# Mutating a nanobody against a cyanobacterial DUF4174 protein

Target, a DUF4174 domain-containing protein from Cyanobacteriota: MGMQSGTETKSSFHLDNYQWHYRALLIFSPTEQDSDFQEQIMLLRREQGGLQERELKLVYLFQDGESHADQTAISEPIAEQIRMQFAVEPDEFAVILVGKDGTQKHRYAKPISARELFGAVDAMAMRQYEMQHKR

Starting nanobody: QVQLQESGGGLVQAGGSLRLSCAASGTILSNYVMGWYRQAPGKEREFVAAITYNGLADYADSVKGRFTISRDNAKNTVYLQMNSLKPEDTAVYYCAVWRVRNLYDGEVDYWGQGTQVTVSS

Predicted structure:
């Protein structure tokens, strides 16, 4: 029954679920072994507090490997859909900052520092509103 | 499973140097980080240094400029050169290996048994 099976995939990752809740840092890489990917993670490793304060979720999207966000695996079809949505080639390393409105704010071809990342987030109008109204 | 064996610990006077080594029993894959943690008596285990397969290193602020981490991938071995040692560097030093995508210190996949470093004044 193909029509019944099309109703819902309850445990599937969907980037749209972040809209109006979280910012996303999409980290696209050919593999987990890619040197740019490893550098990007090392640059953010000690910055958990800053990521959490900004409600910024990391989403790992591999052409060859297990894509995931938090503890949720991202199926290959969904990862490919996201790659097409943001126009990322299969062998490309790219880092894309997505605002809470679900739109691309920045695209980087190389690993970025936490300072650069947080500076980009803190310059967003919605982030500035949050900082003025957060307790 | 990977087993880690530390060596090179001992007693040294303040201002001295030691070099720690940690050899893995098998091949460490390129998506794994090798590093060092330490634990002083009565304190929590804390990060010291880490190095990726391609040689990118990170250090705790307390050891920057004094400690150097390096890695020999052919030997599956990580090294920690500790210079200008201080009494506060006294601790058990643990070799650690974890998957590079793990952001948190608590997600270490493999621990060594530890080697004692004692720095006397």
């Amino acid at each position: 029954m193909g029509m019944q099976s099309g109703t819902e995939t309850k445990s599937s990752f969907h980037l749209d679920n972040y809209q109006w809740h979280y910012r996303a840092l999409l980290i696209f890489s050919p593999t987990e072994q890619d040197s740019d990917f490893q550098e990007q993670i090392m640059l953010l490793r000690r910055e958990q507090g800053g990521l959490q304060e900004r409600e910024l979720k990391l989403v790992y999207l591999f052409q060859d490997g297990e894509s995931h966000a938090d503890q949720t695996a991202i199926s290959e079809p969904i990862a490919e859909q996201i790659r097409m949505q943001f126009a990322v080639e299969p062998d490309e390393f790219a880092v894309i900052l997505v605002g809470k409105d679900g739109t691309q704010k920045h695209r980087y071809a190389k690993p970025i520092s936490a300072r650069e990342l947080f500076g980009a987030v803190d310059a967003m109008a919605m982030r500035q509103y949050e900082m003025q109204h957060k307790r | 499973q990977v087993q880690l064996q530390e060596s090179g610990g001992g007693l040294v006077q303040a201002g001295g140097s030691l070099r720690l080594s940690c050899a893995a029993s098998g091949t460490i894959l390129s998506n794994y980080v090798m590093g060092w943690y330490r634990q002083a008596p009565g304190k929590e285990r804390e990060f010291v240094a880490a190095i990726t397969y391609n040689g990118l290193a990170d250090y705790a602020d307390s050891v920057k400029g004094r400690f150097t981490i390096s890695r020999d991938n052919a030997k599956n071995t990580v090294y920690l050169q500790m210079n200008s040692l201080k009494p506060e560097d006294t601790a058990v030093y643990y070799c650690a290996v974890w998957r590079v995508r793990n952001l948190y210190d608590g997600e270490v996949d493999y621990w060594g048994q530890g080697t004692q470093v004692t720095v006397s004044s």

The site follows a largely helical stretch of the target from Glu32 to Leu51, together with strand residues Leu58 and Tyr60 and loop residue His68. Numbering runs sequentially along each chain, without an antibody scheme.

All structures and binding effects here are predicted, not measured. Each candidate mutates the reference, meaning the best binder so far, and is compared with it.

## 1. Arg101Tyr/Tyr104Asp

In CDR3, Arg101 lies against target Glu32, Phe37, Tyr60 and His68 and forms a salt bridge with Glu66. Tyr104 rests on target Gln48. The predicted verdict is an impaired binder.

Tyr101 loses the salt bridge and the Phe37 contact, while Asp104 finds no steady partner. Either mutation could be responsible.

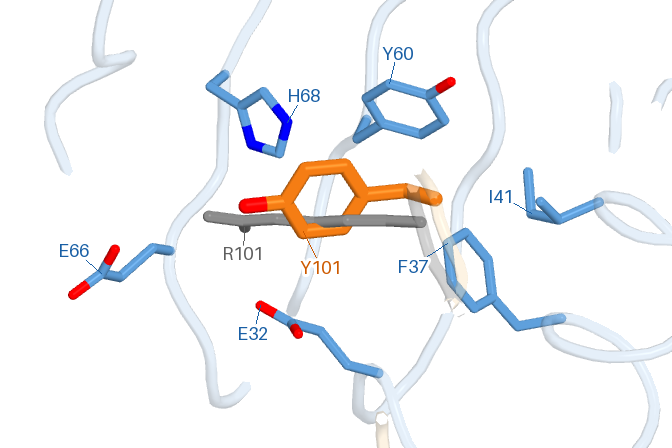
Arg101Tyr near target Glu32, Phe37, Tyr60, Glu66 and His68, with the old side chain gray, the new one orange and target residues blue. Here and below, any dashes link polar atoms that lie close in one sampled model; the description keeps to bonds found in a majority of the models.

## 2. Asn54Arg/Tyr104Asp

Asn54 in CDR2 grazes target Ser35, and Tyr104 contacts target Gln48. If these mutations go ahead, the reference is expected to remain the better binder.

Arg54 hydrogen-bonds to Ser35, but Asp104 leaves Gln48 and only brushes target Gln71. The new bond apparently cannot offset the pair's costs.

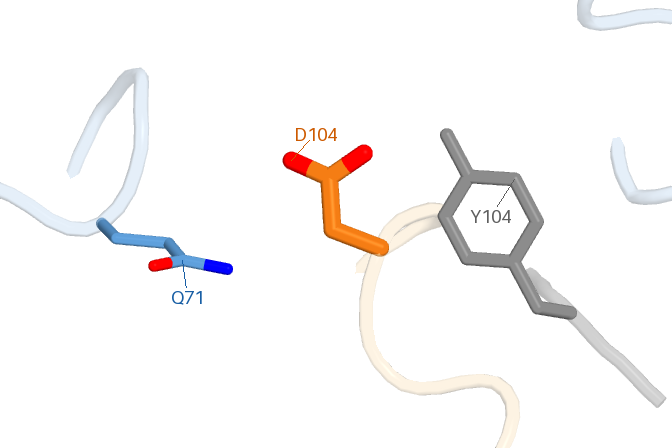
Tyr104Asp near target Gln71, with the old binder laid onto the new pose.

## 3. Arg101Tyr

Arg101, the partner of target Glu66 and His68, now changes alone. The binder's modelled hold on the target is weaker.

Tyr101 keeps the packing against target Glu32, Phe37, Tyr60 and His68, but loses the Glu66 salt bridge and His68 hydrogen bond. Binder Arg99 also loses its packing against Glu32. The missing polar bonds probably matter in this background.

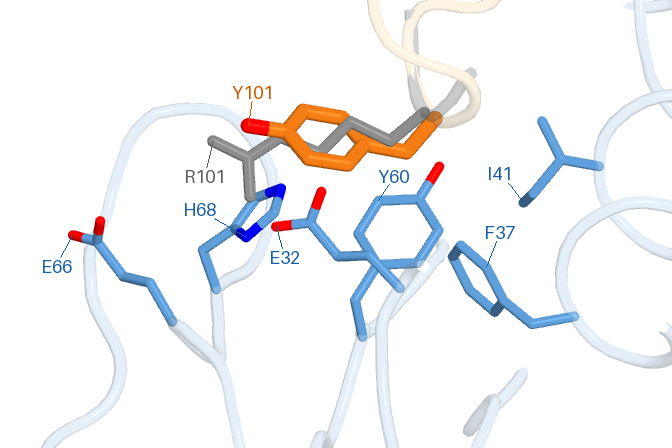
Arg101Tyr among target Glu32, Phe37, Tyr60, Glu66 and His68.

## 4. Thr52Asn/Tyr104Ser

Thr52 in CDR2 touches target Met42, and Tyr104 touches target Gln48. With both mutations in place, predicted binding is about the same, and the reference stays.

Both new residues keep those contacts, and binder Val100 gains one with target Glu32. An aromatic ring at 104 seems dispensable here.

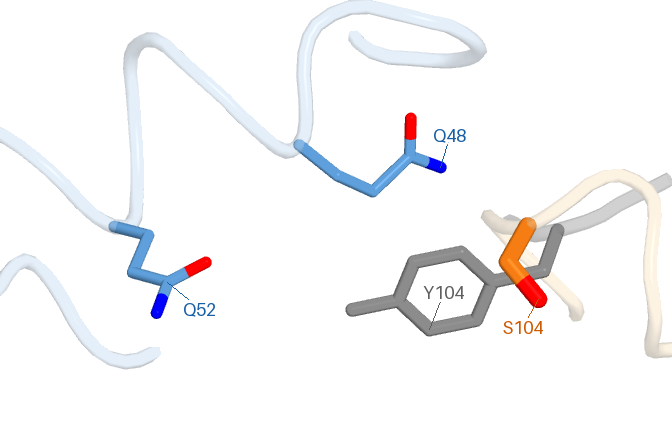
Tyr104Ser beside target Gln48 and Gln52.

## 5. Asp58Ser/Val100Ser

Asp58 in CDR2 forms a salt bridge with target Arg46, while Val100 in CDR3 sits against target Gln38. After these mutations, computed affinity is far lower.

No reliable pose emerges, so contacts cannot explain the result. Removing a charge pair and a nonpolar contact together may be too costly.

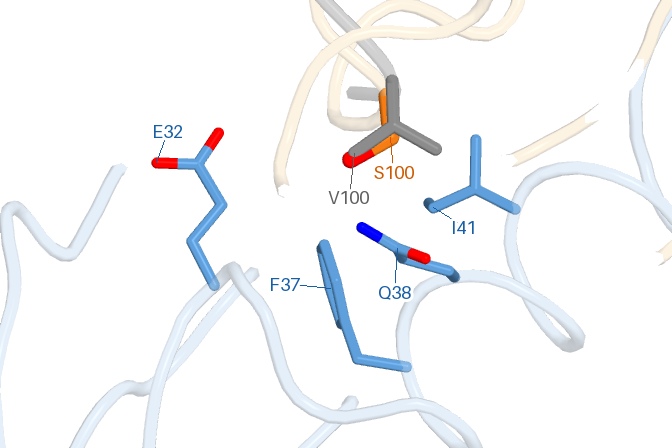
Val100Ser with target Glu32, Phe37, Gln38 and Ile41.

## 6. Tyr53Asn/Leu56Arg

In CDR2, Tyr53 skims target Gln38, and Leu56 spans target Glu39 and Met42. The prediction is a severely impaired binder.

Asn53 stays peripheral. Arg56 gains a salt bridge with Glu39 but leaves Met42, suggesting that covering the methionine matters more, although the mutation at 53 may contribute.

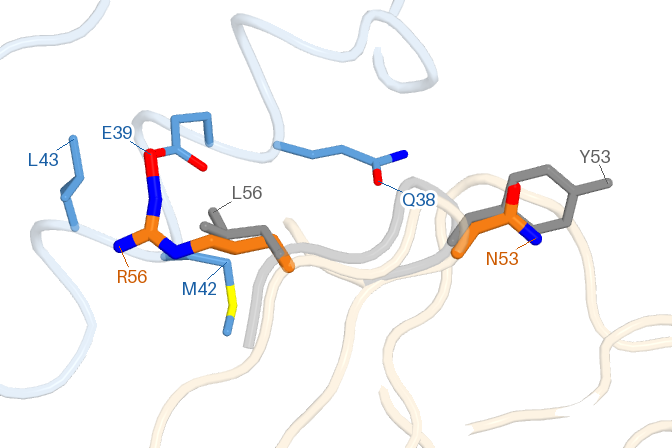
Leu56Arg and Tyr53Asn near target Gln38, Glu39 and Met42.

## 7. Asp58Trp/Leu103Met

Asp58 pairs with target Arg46, and Leu103 in CDR3 nestles among target Arg45, Gln48 and Leu58. The reference is predicted to be much the better binder.

The complex cannot be modelled with confidence. Tryptophan's bulk, the lost charge or methionine's different shape could each be at fault.

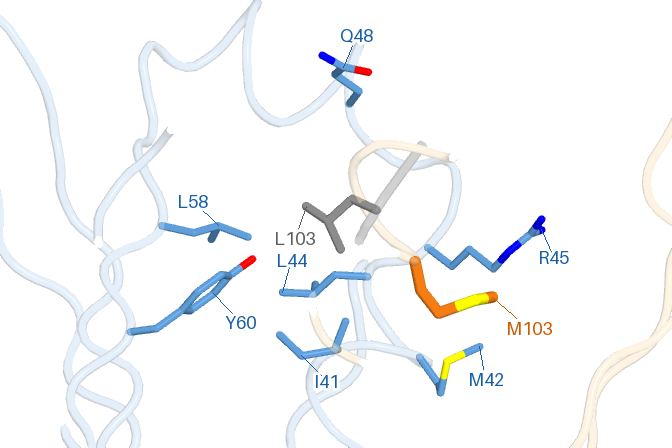
Leu103Met near target Leu44, Arg45, Gln48 and Leu58.

## 8. Asn54His

Asn54 makes only glancing contact with target Ser35. In this variant, the predicted hold on the target is stronger.

His54 lies against Ser35 and hydrogen-bonds to the backbone of target Gln33. Its ring plausibly supplies both surface and a well-placed polar group. This candidate becomes the reference.

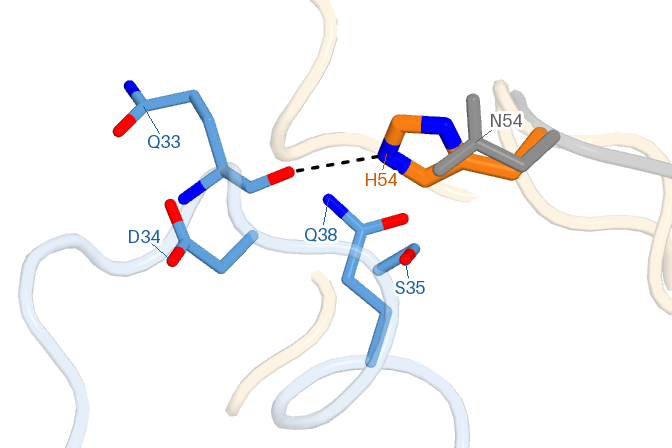
Asn54His beside target Gln33, Asp34 and Ser35.

## 9. Tyr59His/Arg99Asn/Leu103Lys/Tyr104Ala

Tyr59's backbone bonds to target Arg46, and Arg99 pairs with target Glu32. Leu103 contacts target Leu44, Arg45 and Leu58, and Tyr104 meets target Gln48. With these mutations, modelled binding is far weaker.

His59 and Asn99 scarcely reach their partners. Lys103 leaves the leucines for a salt bridge with target Asp70, and Ala104 shifts to target Arg45 and Arg46. Lost hydrophobic packing and the lost Glu32 bridge are likely costs.

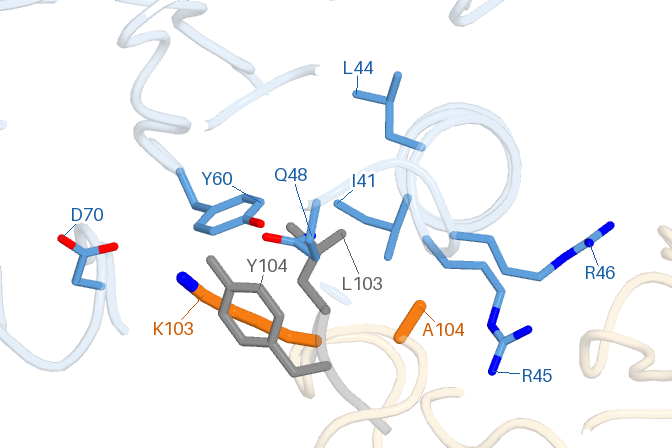
Leu103Lys and Tyr104Ala near target Leu44, Arg45, Arg46, Gln48 and Asp70.

## 10. Ser30Arg/His54Arg/Leu56Arg/Asp58Ile

In CDR1, Ser30's backbone bonds to target Gln38. His54, Leu56 and Asp58 engage target Ser35, Met42 and Arg46, respectively. After the mutations, predicted affinity is much lower.

There is no trustworthy pose to inspect. Three added arginines and a removed acid may crowd the interface or repel the target's arginines.

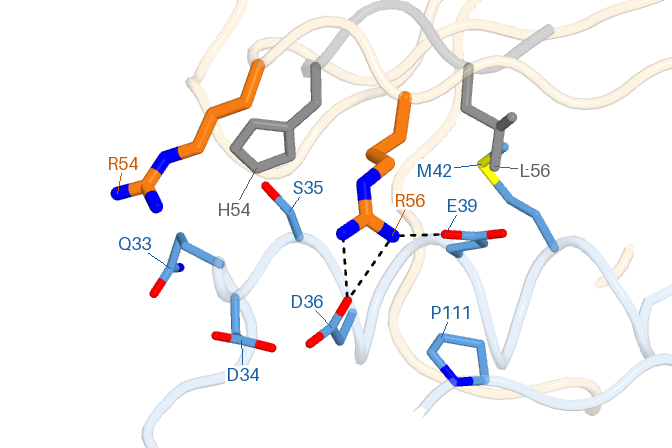
Leu56Arg and His54Arg near target Gln33, Ser35, Glu39 and Met42.

## 11. Arg99Tyr

Arg99 in CDR3 lies against target Glu32 and forms a salt bridge with it. The computed verdict is an impaired binder.

Tyr99 still touches Glu32 and hydrogen-bonds to it, while binder Leu103 loses its packing against target Arg45. A neutral hydroxyl appears to be a poor substitute for the charge pair.

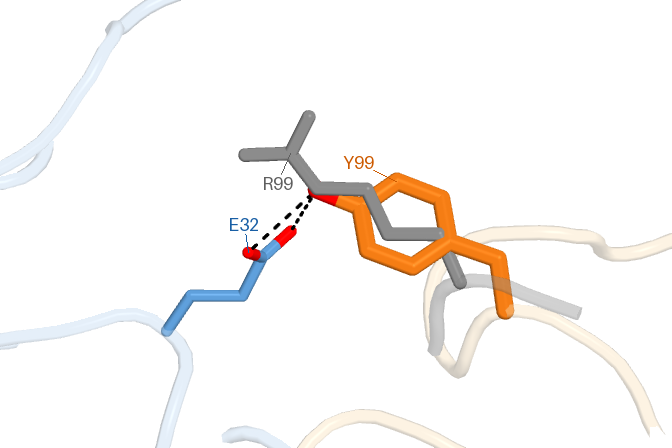
Arg99Tyr beside target Glu32.

## 12. Thr52Asn/His54Arg

Thr52 contacts target Met42, and His54 engages target Gln33 and Ser35. If both change, the reference is expected to bind better.

Asn52 keeps Met42 and Arg54 keeps Ser35, but the bond to the Gln33 backbone disappears. That loss is the likelier cause, since Thr52Asn appears tolerated in candidate 4.

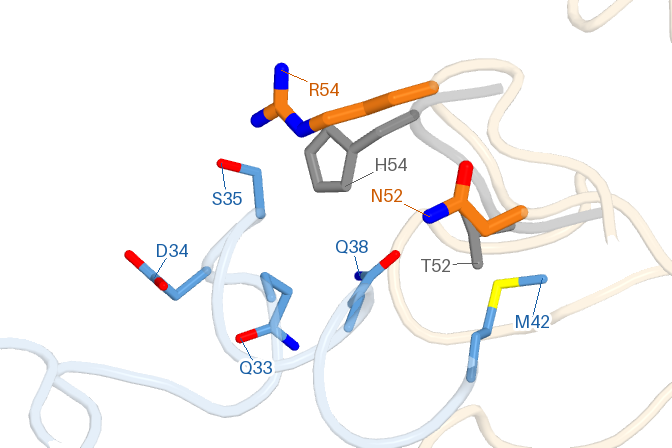
His54Arg and Thr52Asn near target Gln33, Ser35, Gln38 and Met42.

## 13. Tyr53Phe/Arg99Lys/Arg101Glu/Leu103Phe

Tyr53 grazes target Gln38, Arg99 and Arg101 pair with target Glu32 and Glu66, and Leu103 reaches target Leu44 and Leu58. This variant's predicted hold is weaker.

Phe53 remains marginal, Lys99 has no stable contact, and Glu101 puts negative charge near Glu32. Phe103 settles on target Met42 and Arg45, away from the leucines. Repulsion and lost contacts probably combine.

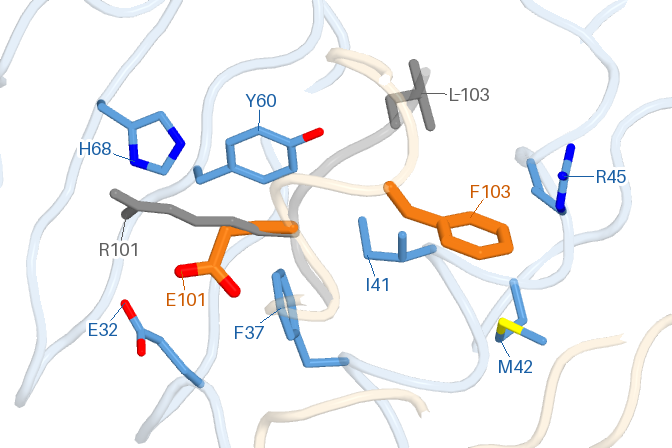
Arg101Glu and Leu103Phe among target Glu32, Phe37, Met42, Arg45 and His68.

## 14. Asn31His/Tyr104Gln

Asn31 in CDR1 touches target Glu32 and Gln33, hydrogen-bonding to the former. Tyr104 rests on target Gln48. With both replaced, computed binding is far weaker.

His31 bonds to Gln33 instead, and Gln104 hardly reaches Gln48. Binder Ser30 and Val100 lose contacts with target Gln38, and framework Tyr37 loses its bond to target Arg45, suggesting a wider disturbance.

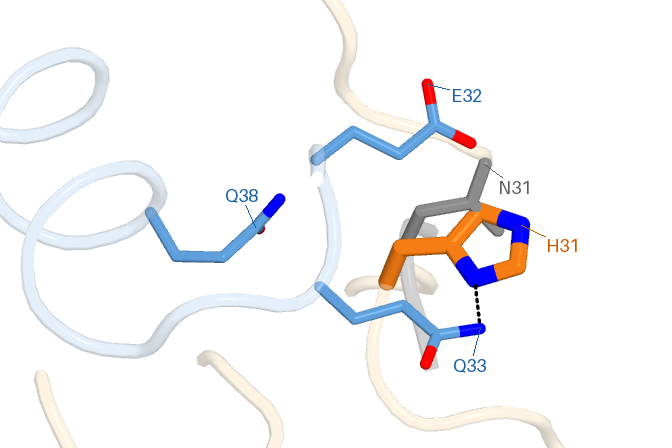
Asn31His near target Glu32, Gln33 and Gln38.

## 15. Tyr53Phe/Asn102Arg

Tyr53 only brushes target Gln38, as Asn102 in CDR3 does target Arg45. After these mutations, predicted affinity is higher.

Both new side chains remain marginal, with Arg102 skimming target Ile41 and Arg45. Binder Asp105 gains contact with target Arg46, while Leu103 loses a backbone bond to target Gln48. These contacts do not clearly explain the gain. The pair is carried forward.

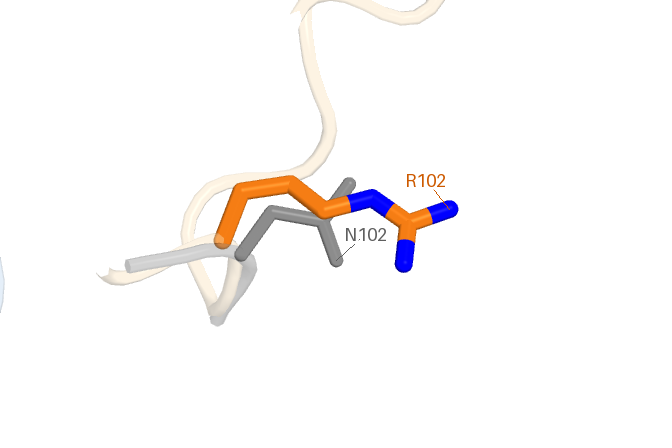
Asn102Arg, with no target residue close enough to be drawn.

## 16. Thr52Asn/Phe53Tyr/Asp58Thr/Arg101Tyr

Thr52 touches target Met42, Phe53 grazes target Gln38, and Asp58 and Arg101 form salt bridges with target Arg46 and Glu66. This candidate is predicted to outperform the reference, and replaces it.

Both bridges go, and Tyr53 stays peripheral. Asn52 adds a hydrogen bond to Gln38, and Thr58 joins the packing around Met42. Tyr101 lies against target Glu32, Phe37, Tyr60 and His68, while the backbones of binder Arg102 and Glu107 bond to target Arg45.

Arg101Tyr alone is unfavorable in candidate 3, so its effect may depend on its surroundings, or the other mutations may outweigh it.

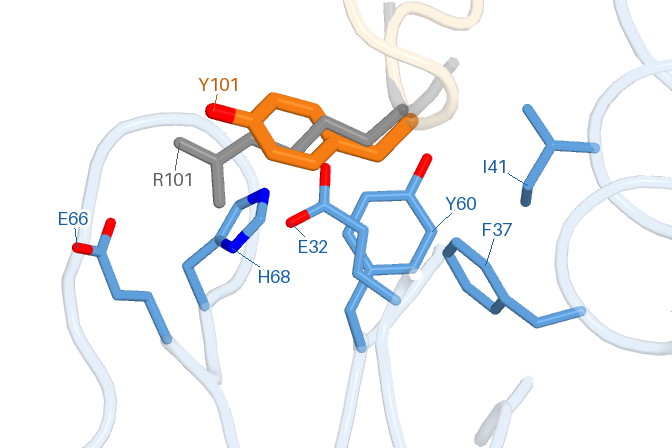
Arg101Tyr with target Glu32, Phe37, Tyr60, Glu66 and His68.

## 17. His54Asn/Leu103Trp

His54 engages target Gln33 and Ser35, and Leu103 sits among target Leu44, Leu51 and Leu58. The variant's modelled hold is far weaker.

No dependable pose results. Asn54 undoes an earlier gain, and tryptophan may be too large for the leucine cluster, but the effects cannot be separated.

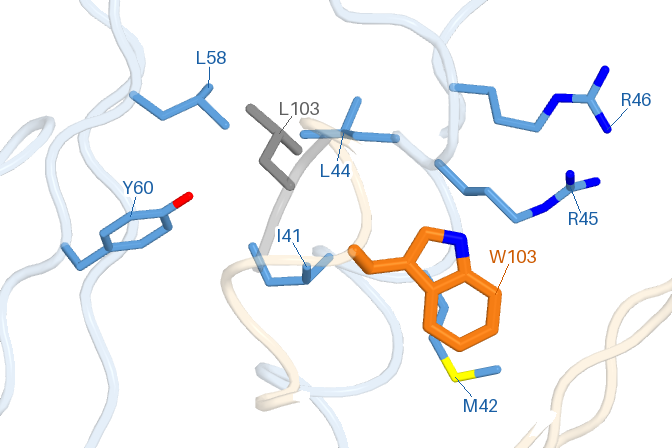
Leu103Trp near target Leu44, Arg45, Leu58 and Tyr60.

## The final design and what the target wants

Candidate 16 is the overall best and is predicted to bind far better than the start, with a confidently modelled interface. It carries Thr52Asn/Asn54His/Asp58Thr/Arg101Tyr/Asn102Arg.

Final sequence: QVQLQESGGGLVQAGGSLRLSCAASGTILSNYVMGWYRQAPGKEREFVAAINYHGLATYADSVKGRFTISRDNAKNTVYLQMNSLKPEDTAVYYCAVWRVYRLYDGEVDYWGQGTQVTVSS

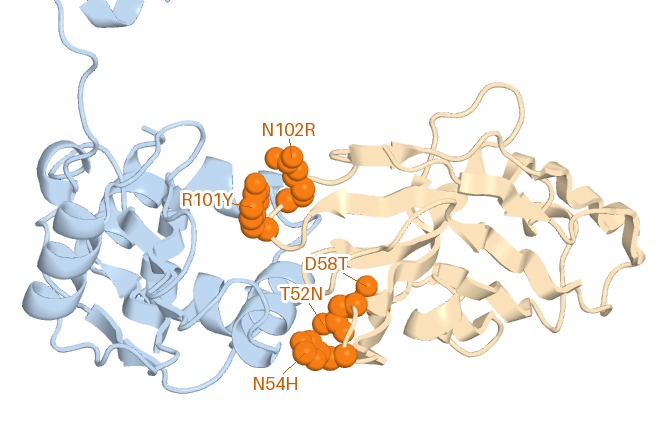
The final complex, with the target pale blue, the binder pale orange and side chains that differ from the start as orange spheres.

The predictions favor covering two nonpolar patches: binder Leu103 on the target's leucine cluster, and Leu56, helped by Asn52 and Thr58, on target Met42. Along target Glu32 to Ser35, they favor Arg99 for its salt bridge and His54 for its packing and hydrogen bond, both supported by single mutations, alongside the retained Asn31.

Binder position 101 suits a large side chain against target Phe37, Tyr60 and His68, either arginine or, in the final combination, tyrosine. Binder Tyr37, Phe47, Trp98, Asp105 and the CDR3 backbone hold target Arg45 and Arg46.

The predictions disfavor a negative charge near target Glu32, arginine at binder 54 or 56, aspartate at 104, and charged or aromatic replacements for Leu103, though all these warnings come from combined mutations. A new salt bridge does not appear to repay lost hydrophobic packing.